A minibinder against an XRE-family transcriptional regulator

The starting design was a 69-residue minibinder that laid its second and third helices against a mostly helical patch of its target, a transcriptional regulator with an XRE-family HTH domain from Mucilaginibacter sp. SG538B. All structures here were modeled, so every effect on binding is a prediction, not a measurement.

Target sequence: MGARKKAKPVTETEKEYFKRMGARLKFYRLLRGYTNYEAFANEFDFPRSTYGKYERGANITLLTLNRILKALEVEYDEFHSGLNSDSSD

Starting binder: NNELERIMEQFRRILRRLRNRRLRRRVRKYIRRIERKAKKITSEKELEELIEELREILELAREIAAASQ

Computed backbone of the complex, before any changes:
Amino acid sequence: MGARKKAKPVTETEKEYFKRMGARLKFYRLLRGYTNYEAFANEFDFPRSTYGKYERGANITLLTLNRILKALEVEYDEFHSGLNSDSSD
Amino acid sequence: NNELERIMEQFRRILRRLRNRRLRRRVRKYIRRIERKAKKITSEKELEELIEELREILELAREIAAASQ
């Protein structure tokens, strides 16, 4: 009997979406000339290890994302343009 | 040398395809910054490091450009 319920694992599609979001954060950071993510995080008062996780695809709250986008000087609409689309359409 | 020029031409191609004006401005500014940095590079190690950075950001830029079609 002893059955237990397990949360469903994150799908590959979900992992890919989170990685695309993180890659965009990295892209805009690099465009701003911050080649080191720790320097960026430190300058704008984000915890360094947490910020690094976001660039690697960790889930992020809308509040935190908006704060990062403000630091990057990127508008919310600009950041999300095409984020959910598949390039192979 | 030739690798750097090929990468920069690919950036200029991406720049022409981007629809968002703010993003175009950011990419144009980045291209100019890289051009200035490249003029100051005197070592093979620095050049290789720049090329490696450019390849990474170029891949990111291509994804964004394709997604905004």
């Amino acid at each position: 009997m002893g059955a237990r319920k397990k949360a469903k694992p994150v799908t590959e599609t979900e992992k890919e979406y989170f990685k695309r979001m993180g890659a965009r954060l990295k892209f805009y950071r690099l465009l701003r000339g911050y080649t080191n993510y720790e320097a960026f995080a430190n300058e704008f008062d984000f915890p360094r290890s947490t910020y690094g996780k976001y660039e690697r695809g960790a889930n992020i709250t809308l509040l935190t994302l908006n704060r990062i986008l403000k630091a990057l000087e990127v508008e919310y609409d600009e950041f999300h343009s095409g984020l959910n689309s598949d390039s192979s359409d | 040398n030739n690798e750097l020029e090929r990468i920069m031409e690919q950036f200029r191609r991406i720049l022409r395809r981007l629809r968002n004006r703010r993003l175009r401005r950011r990419v144009r500014k980045y291209i100019r910054r890289i051009e200035r940095k490249a003029k100051k590079i005197t070592s093979e190690k620095e050049l290789e490091e720049l090329i490696e950075e450019l390849r990474e950001i170029l891949e990111l830029a291509r994804e964004i450009a394709a997604a905004s079609q």

The target's Phe27 sat in the middle of the interface, surrounded by the binder's Leu23, Ile57, Leu60, Ala61 and Ile64. Target Leu30 and Leu31 extended this hydrophobic surface, and salt bridges joined binder Arg26 to target Glu78 and binder Glu56 to target Lys26.

1. Leu60→Trp replaced a third-helix leucine that lay against target Ala23, Lys26 and Phe27. The candidate was predicted to bind more weakly than the start and was dropped. Tryptophan still met Ala23 and Phe27 but lost Lys26, suggesting that the broad indole fitted this surface less well.

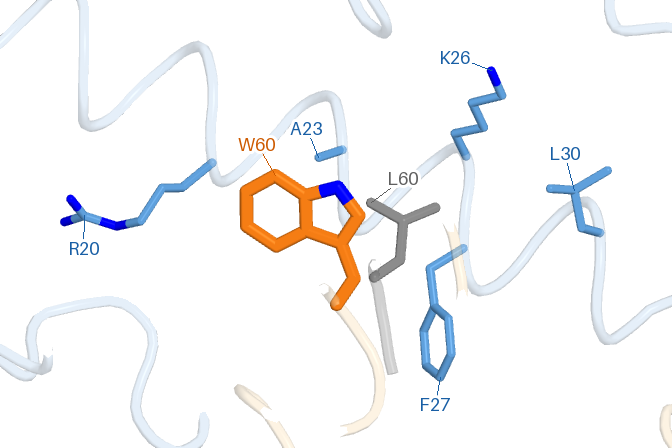
Leu60→Trp, with the old side chain gray, the new one orange, and target residues including Ala23, Lys26 and Phe27 blue. These views use one predicted model apiece and draw its polar contacts as dashes; a bond that most other predictions lack is treated as absent in the text.

2. Ile57→Met changed a third-helix residue touching target Phe27 and Leu30. Predicted affinity increased, and this became the best design so far. Methionine kept both partners and added target Leu31, probably because its unbranched chain reaches farther. On the binder's second helix, Val27 also met Leu31 and Arg26 gained a hydrogen bond to the backbone of target Leu72, while Leu23 eased away from target Phe27 and Tyr28.

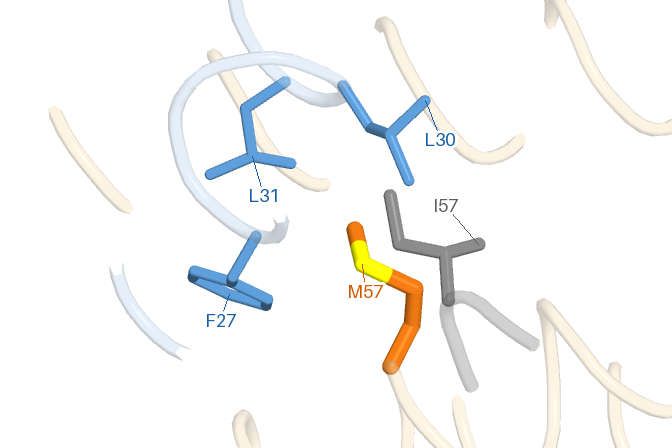
Ile57→Met beside target Phe27, Leu30 and Leu31.

3. Val27→Ile added a carbon to the second-helix valine now resting on target Leu31. The predicted effect was positive, and the mutation was carried forward with Met57. Isoleucine touched target Phe27 as well as Leu31, plausibly filling a small hydrophobic gap while preserving valine's branched shape.

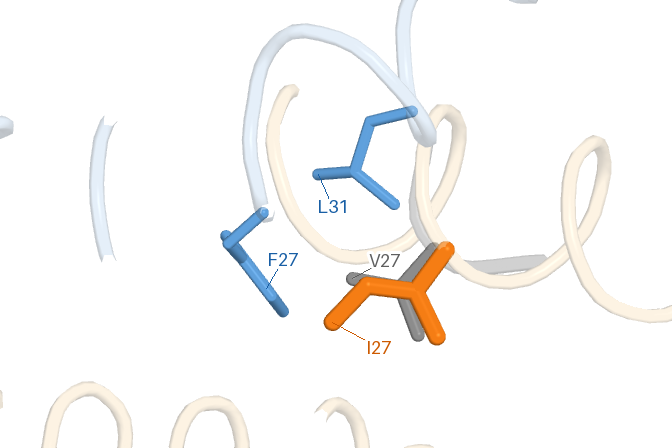
Val27→Ile with target Phe27 and Leu31.

4. Tyr30→Phe removed the hydroxyl from a second-helix ring covering target Leu30 and Leu31. This candidate scored below the best design so far. Phenylalanine held only Leu31, and binder Arg22 and Arg26 each traded a hydrogen bond to the target backbone for other contacts. The hydroxyl may have helped position the ring, although it had no evident bonding partner on the target.

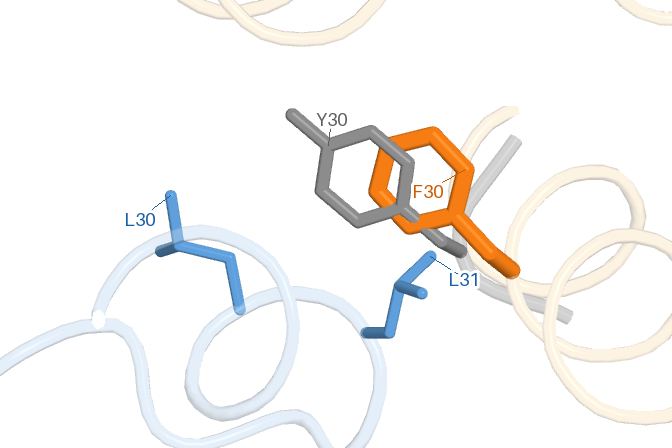
Tyr30→Phe next to target Leu30 and Leu31.

5. Met57→Phe put a ring where methionine spanned target Phe27, Leu30 and Leu31. Predicted affinity decreased sharply. Phenylalanine reached the same residues, but binder Tyr30 lost Leu31 and binder Glu53 lost Leu30. The rigid ring likely disturbed neighbors that a flexible methionine could accommodate.

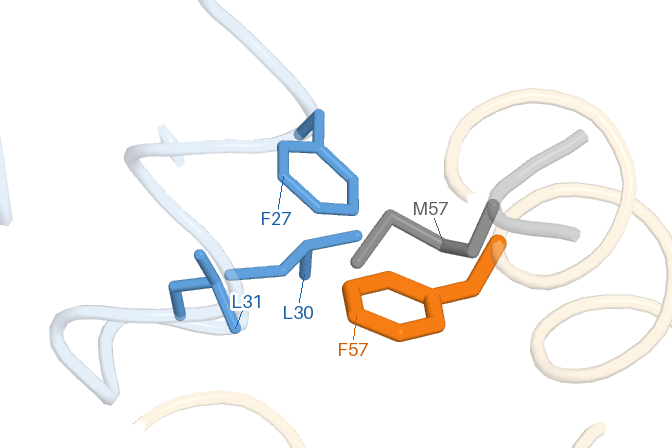
Met57→Phe among target Phe27, Leu30 and Leu31.

6. Glu53→Ile + Met57→Phe + Ala61→Leu altered a stripe along the third helix, where Glu53 touched target Leu30, Ala61 touched target Phe27, and Met57 met both plus Leu31. Together they were predicted to weaken binding. Ile53 contacted target Thr35 instead, the other two positions kept their partners, and binder Arg33 lost its hydrogen bonds to the backbone of target Leu30 and Leu31. The penalty was smaller than with Phe57 alone, but the roles of the two added mutations could not be separated.

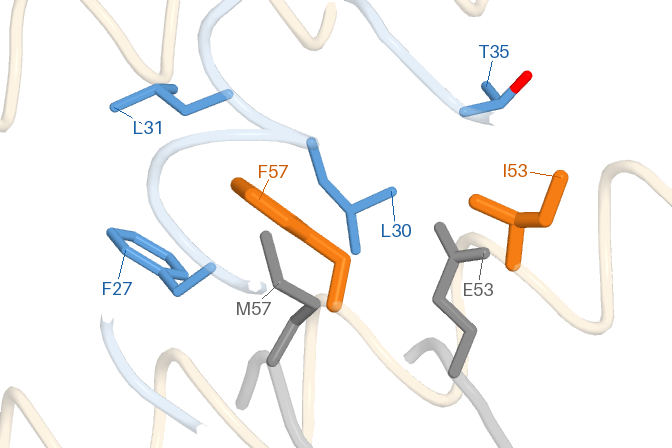
Met57→Phe and Glu53→Ile with target Phe27, Leu30, Leu31 and Thr35.

7. Met57→Tyr again replaced the methionine lying across target Phe27, Leu30 and Leu31. The candidate was predicted to bind much more weakly. Tyrosine hydrogen-bonded to target Lys26 but gave up Leu31, and binder Ile64 lost target Arg24. The polar bond apparently could not compensate for a poorly fitting ring.

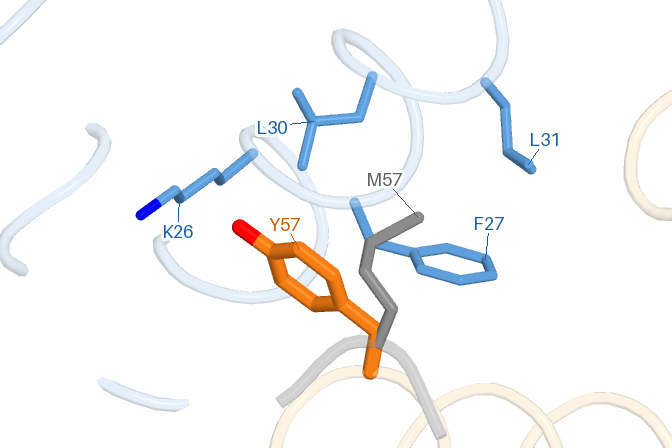
Met57→Tyr alongside target Lys26, Phe27, Leu30 and Leu31.

8. Glu56→Asp shortened the third-helix acid that formed a salt bridge with target Lys26. Predicted affinity was essentially unchanged, and glutamate stayed. Aspartate made no lasting contact with the target, so the bridge probably contributed little, as is common for charge pairs exposed to water.

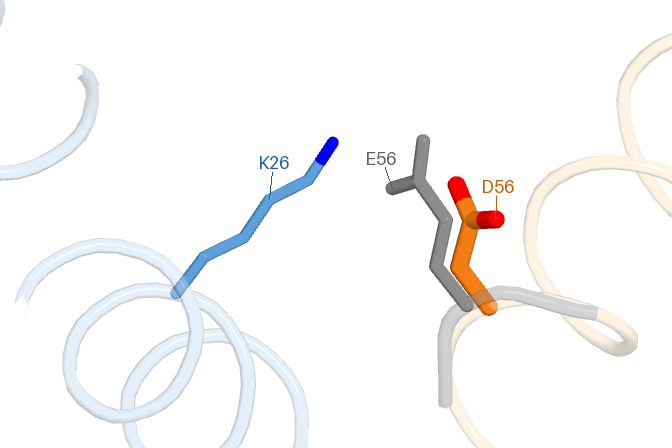
Glu56→Asp and target Lys26.

9. Leu23→Val trimmed a second-helix leucine that only grazed target Phe27, Tyr28, Leu31 and Glu78. The predicted effect was negative. Valine settled against Glu78, while binder Arg26 paired with that same glutamate and lost its bond to the backbone of target Leu72. A salt bridge between binder Glu63 and target Arg24 also disappeared. Despite its light contacts, leucine may have helped seat the helices.

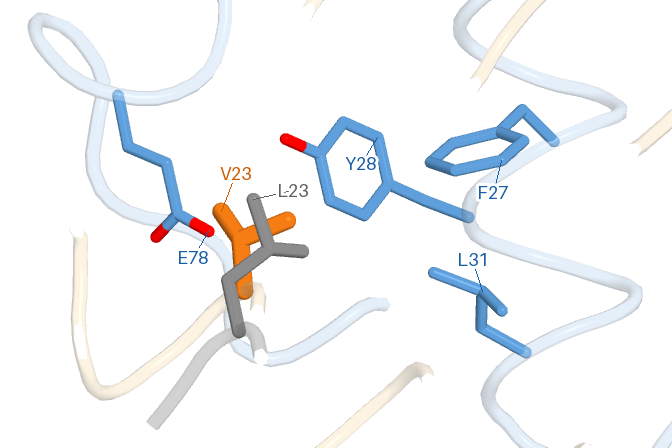
Leu23→Val near target Phe27, Tyr28, Leu31 and Glu78.

10. Arg22→Phe + Arg33→Gln + Glu53→Leu replaced three charged residues. The second-helix arginines hydrogen-bonded to the target backbone, Arg22 at Glu73 and Arg33 at Leu30 and Leu31, while Glu53 leaned on Leu30. Predicted affinity decreased. The binder shifted, with Phe22 on target Glu78 and Ser81, Leu53 on target Thr35, and Gln33 without a stable partner. Losing the backbone bonds may have let it slide, though no single mutation could be blamed.

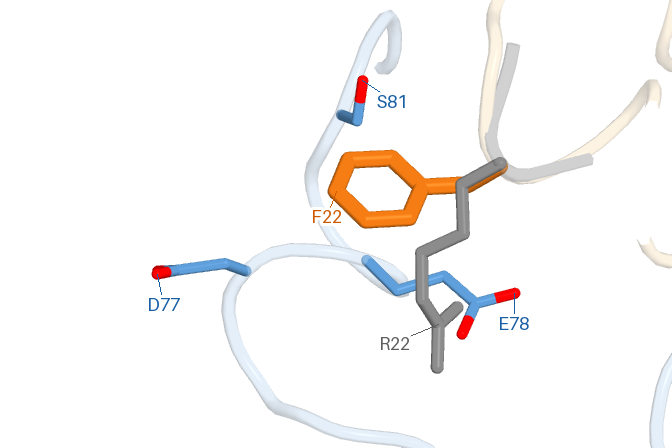
Arg22→Phe with target Asp77, Glu78 and Ser81, the old binder superimposed on the new pose.

11. Tyr30→Met exchanged the ring over target Leu30 and Leu31 for a flexible chain. It scored far below the best design so far. Methionine retained only Leu31, and binder Ile64 came off target Arg24. Since phenylalanine had cost less, a flat aromatic face seemed to matter here.

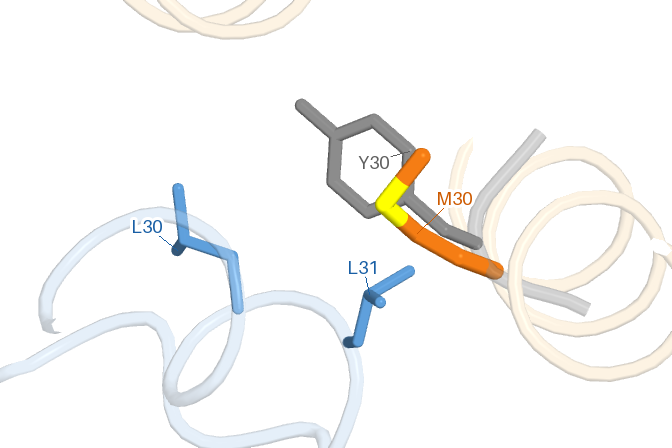
Tyr30→Met beside target Leu30 and Leu31.

12. Asn20→Tyr + Arg26→Tyr + Ile27→Gln changed a loop residue and two second-helix positions. Asn20 brushed target Glu78, Arg26 lay on target Leu31 and bonded to the backbone of Leu72 and Glu73, and Ile27 touched target Phe27 and Leu31. The combination was predicted to weaken binding greatly. Tyr20 found no consistent partner, Tyr26 met target Leu31 and Arg32 and hydrogen-bonded to Glu73, and Gln27 scarcely reached Leu31. Lost hydrophobic packing and backbone bonds may have outweighed relief of the repulsion between binder Arg26 and target Arg32, but the effects were not isolated.

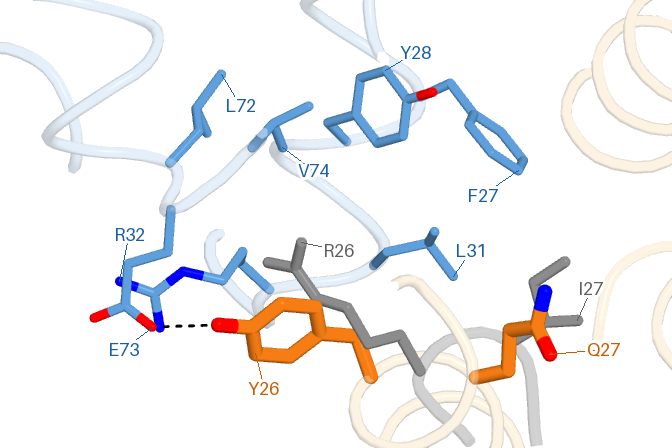
Arg26→Tyr and Ile27→Gln with target residues including Phe27, Leu31, Arg32 and Glu73.

13. Tyr30→Gly removed the whole side chain that covered target Leu30 and Leu31. The predicted effect was strongly negative. Glycine hardly contacted Leu31, and binder Arg26 lost its hold on that leucine too. Besides uncovering the patch, glycine may have made the helix less stable.

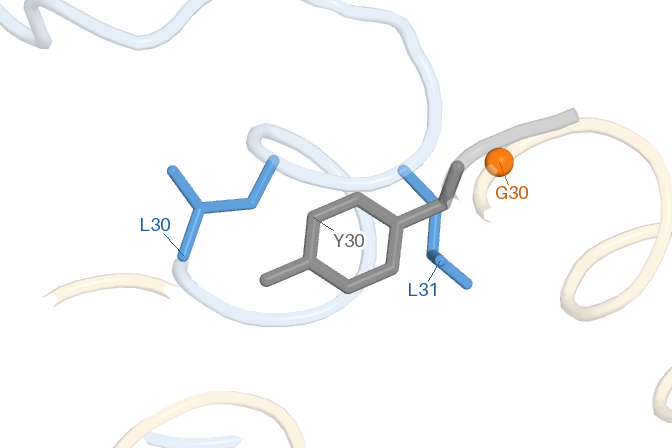
Tyr30→Gly with target Leu30 and Leu31.

14. Ala61→Val enlarged a small third-helix residue facing target Phe27. This candidate was predicted to bind more weakly. Valine still touched the ring, but binder Ile64 lost target Tyr28 and binder Arg26 lost target Leu31. The extra bulk perhaps wedged the surfaces apart, and valine also suits a helix less well than alanine.

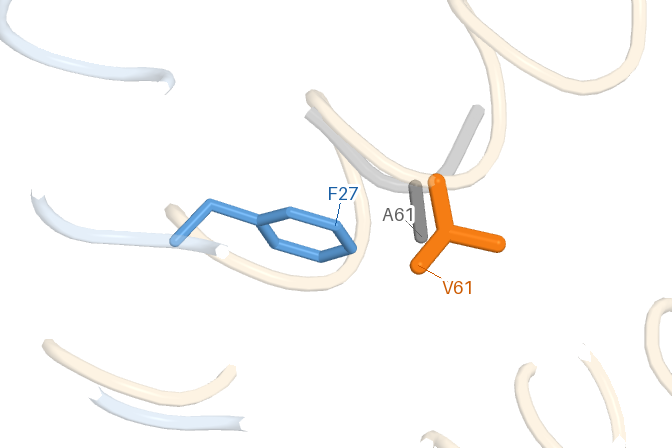
Ala61→Val next to target Phe27.

15. Ile7→Val + Ile34→Ala + Leu60→Gln changed two isoleucines, in the first and second helices, that had no regular target contact, and the leucine on target Ala23 and Phe27. The candidate was predicted to bind more tightly, and all three mutations were kept. Gln60 preserved both contacts and added packing and a hydrogen bond with target Arg24, although some packing elsewhere was lost, including binder Ala61 on Phe27. Glutamine plausibly suited the boundary between hydrophobic and charged surface, but the other two mutations may have contributed indirectly.

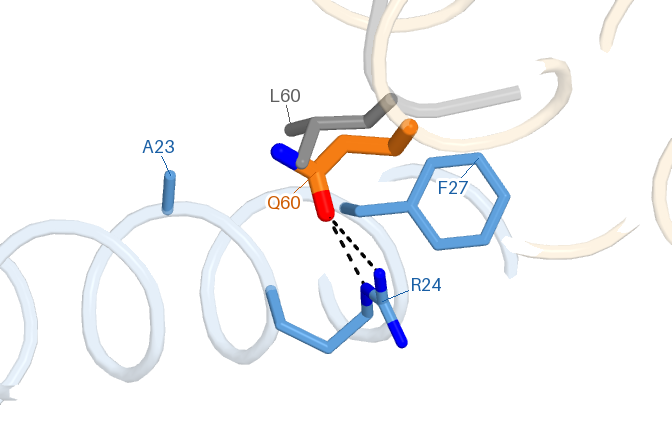
Leu60→Gln among target Ala23, Arg24 and Phe27.

16. Ile27→Lys introduced a charge where isoleucine met target Phe27 and Leu31. It scored far below the best design so far. The binder could not be placed reliably, so its new contacts were unknown. The cost of burying a charge against hydrophobic residues was a likely cause.

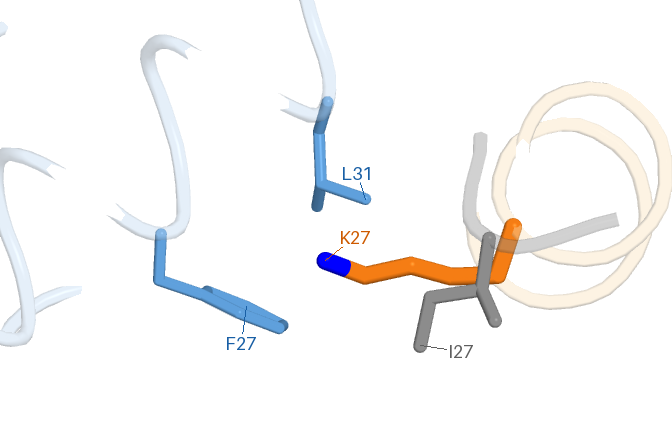
Ile27→Lys with target Phe27 and Leu31, the variant superimposed on the earlier design's pose.

The best design overall was candidate 15, carrying Ile7→Val + Val27→Ile + Ile34→Ala + Ile57→Met + Leu60→Gln. It was predicted to bind much more tightly than the start, with a confidently modeled interface.

Final binder: NNELERVMEQFRRILRRLRNRRLRRRIRKYIRRAERKAKKITSEKELEELIEELREMLEQAREIAAASQ

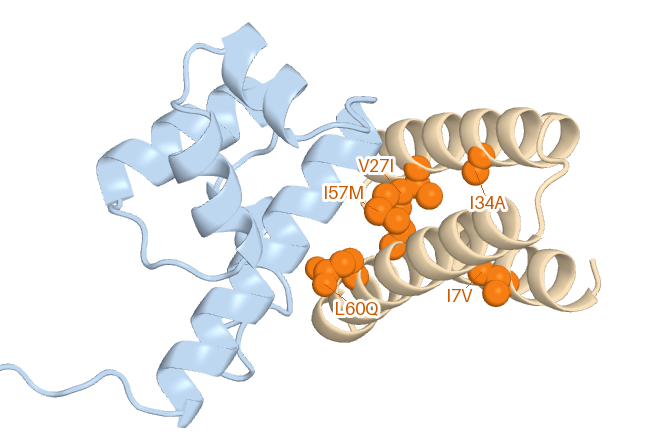
The final complex, with the target pale blue, the binder pale orange, and side chains that differ from the start as orange spheres.

The predictions favored a binder that closely covered target Phe27, Leu30 and Leu31, using isoleucine at binder position 27, tyrosine at 30 and flexible methionine at 57, supported by Leu23, Ile64 and a small alanine at 61. Around that center, the preferred design had arginines at 22, 26 and 33 bonding to the target backbone, and Gln60 and Glu63 engaging target Arg24, although these were not shown to help individually. The salt bridge from binder position 56 appeared dispensable. The predictions argued against aromatic rings at binder position 57, tryptophan at 60, valine at 23 or 61, replacing Tyr30, and a charged or probably any polar side chain at 27.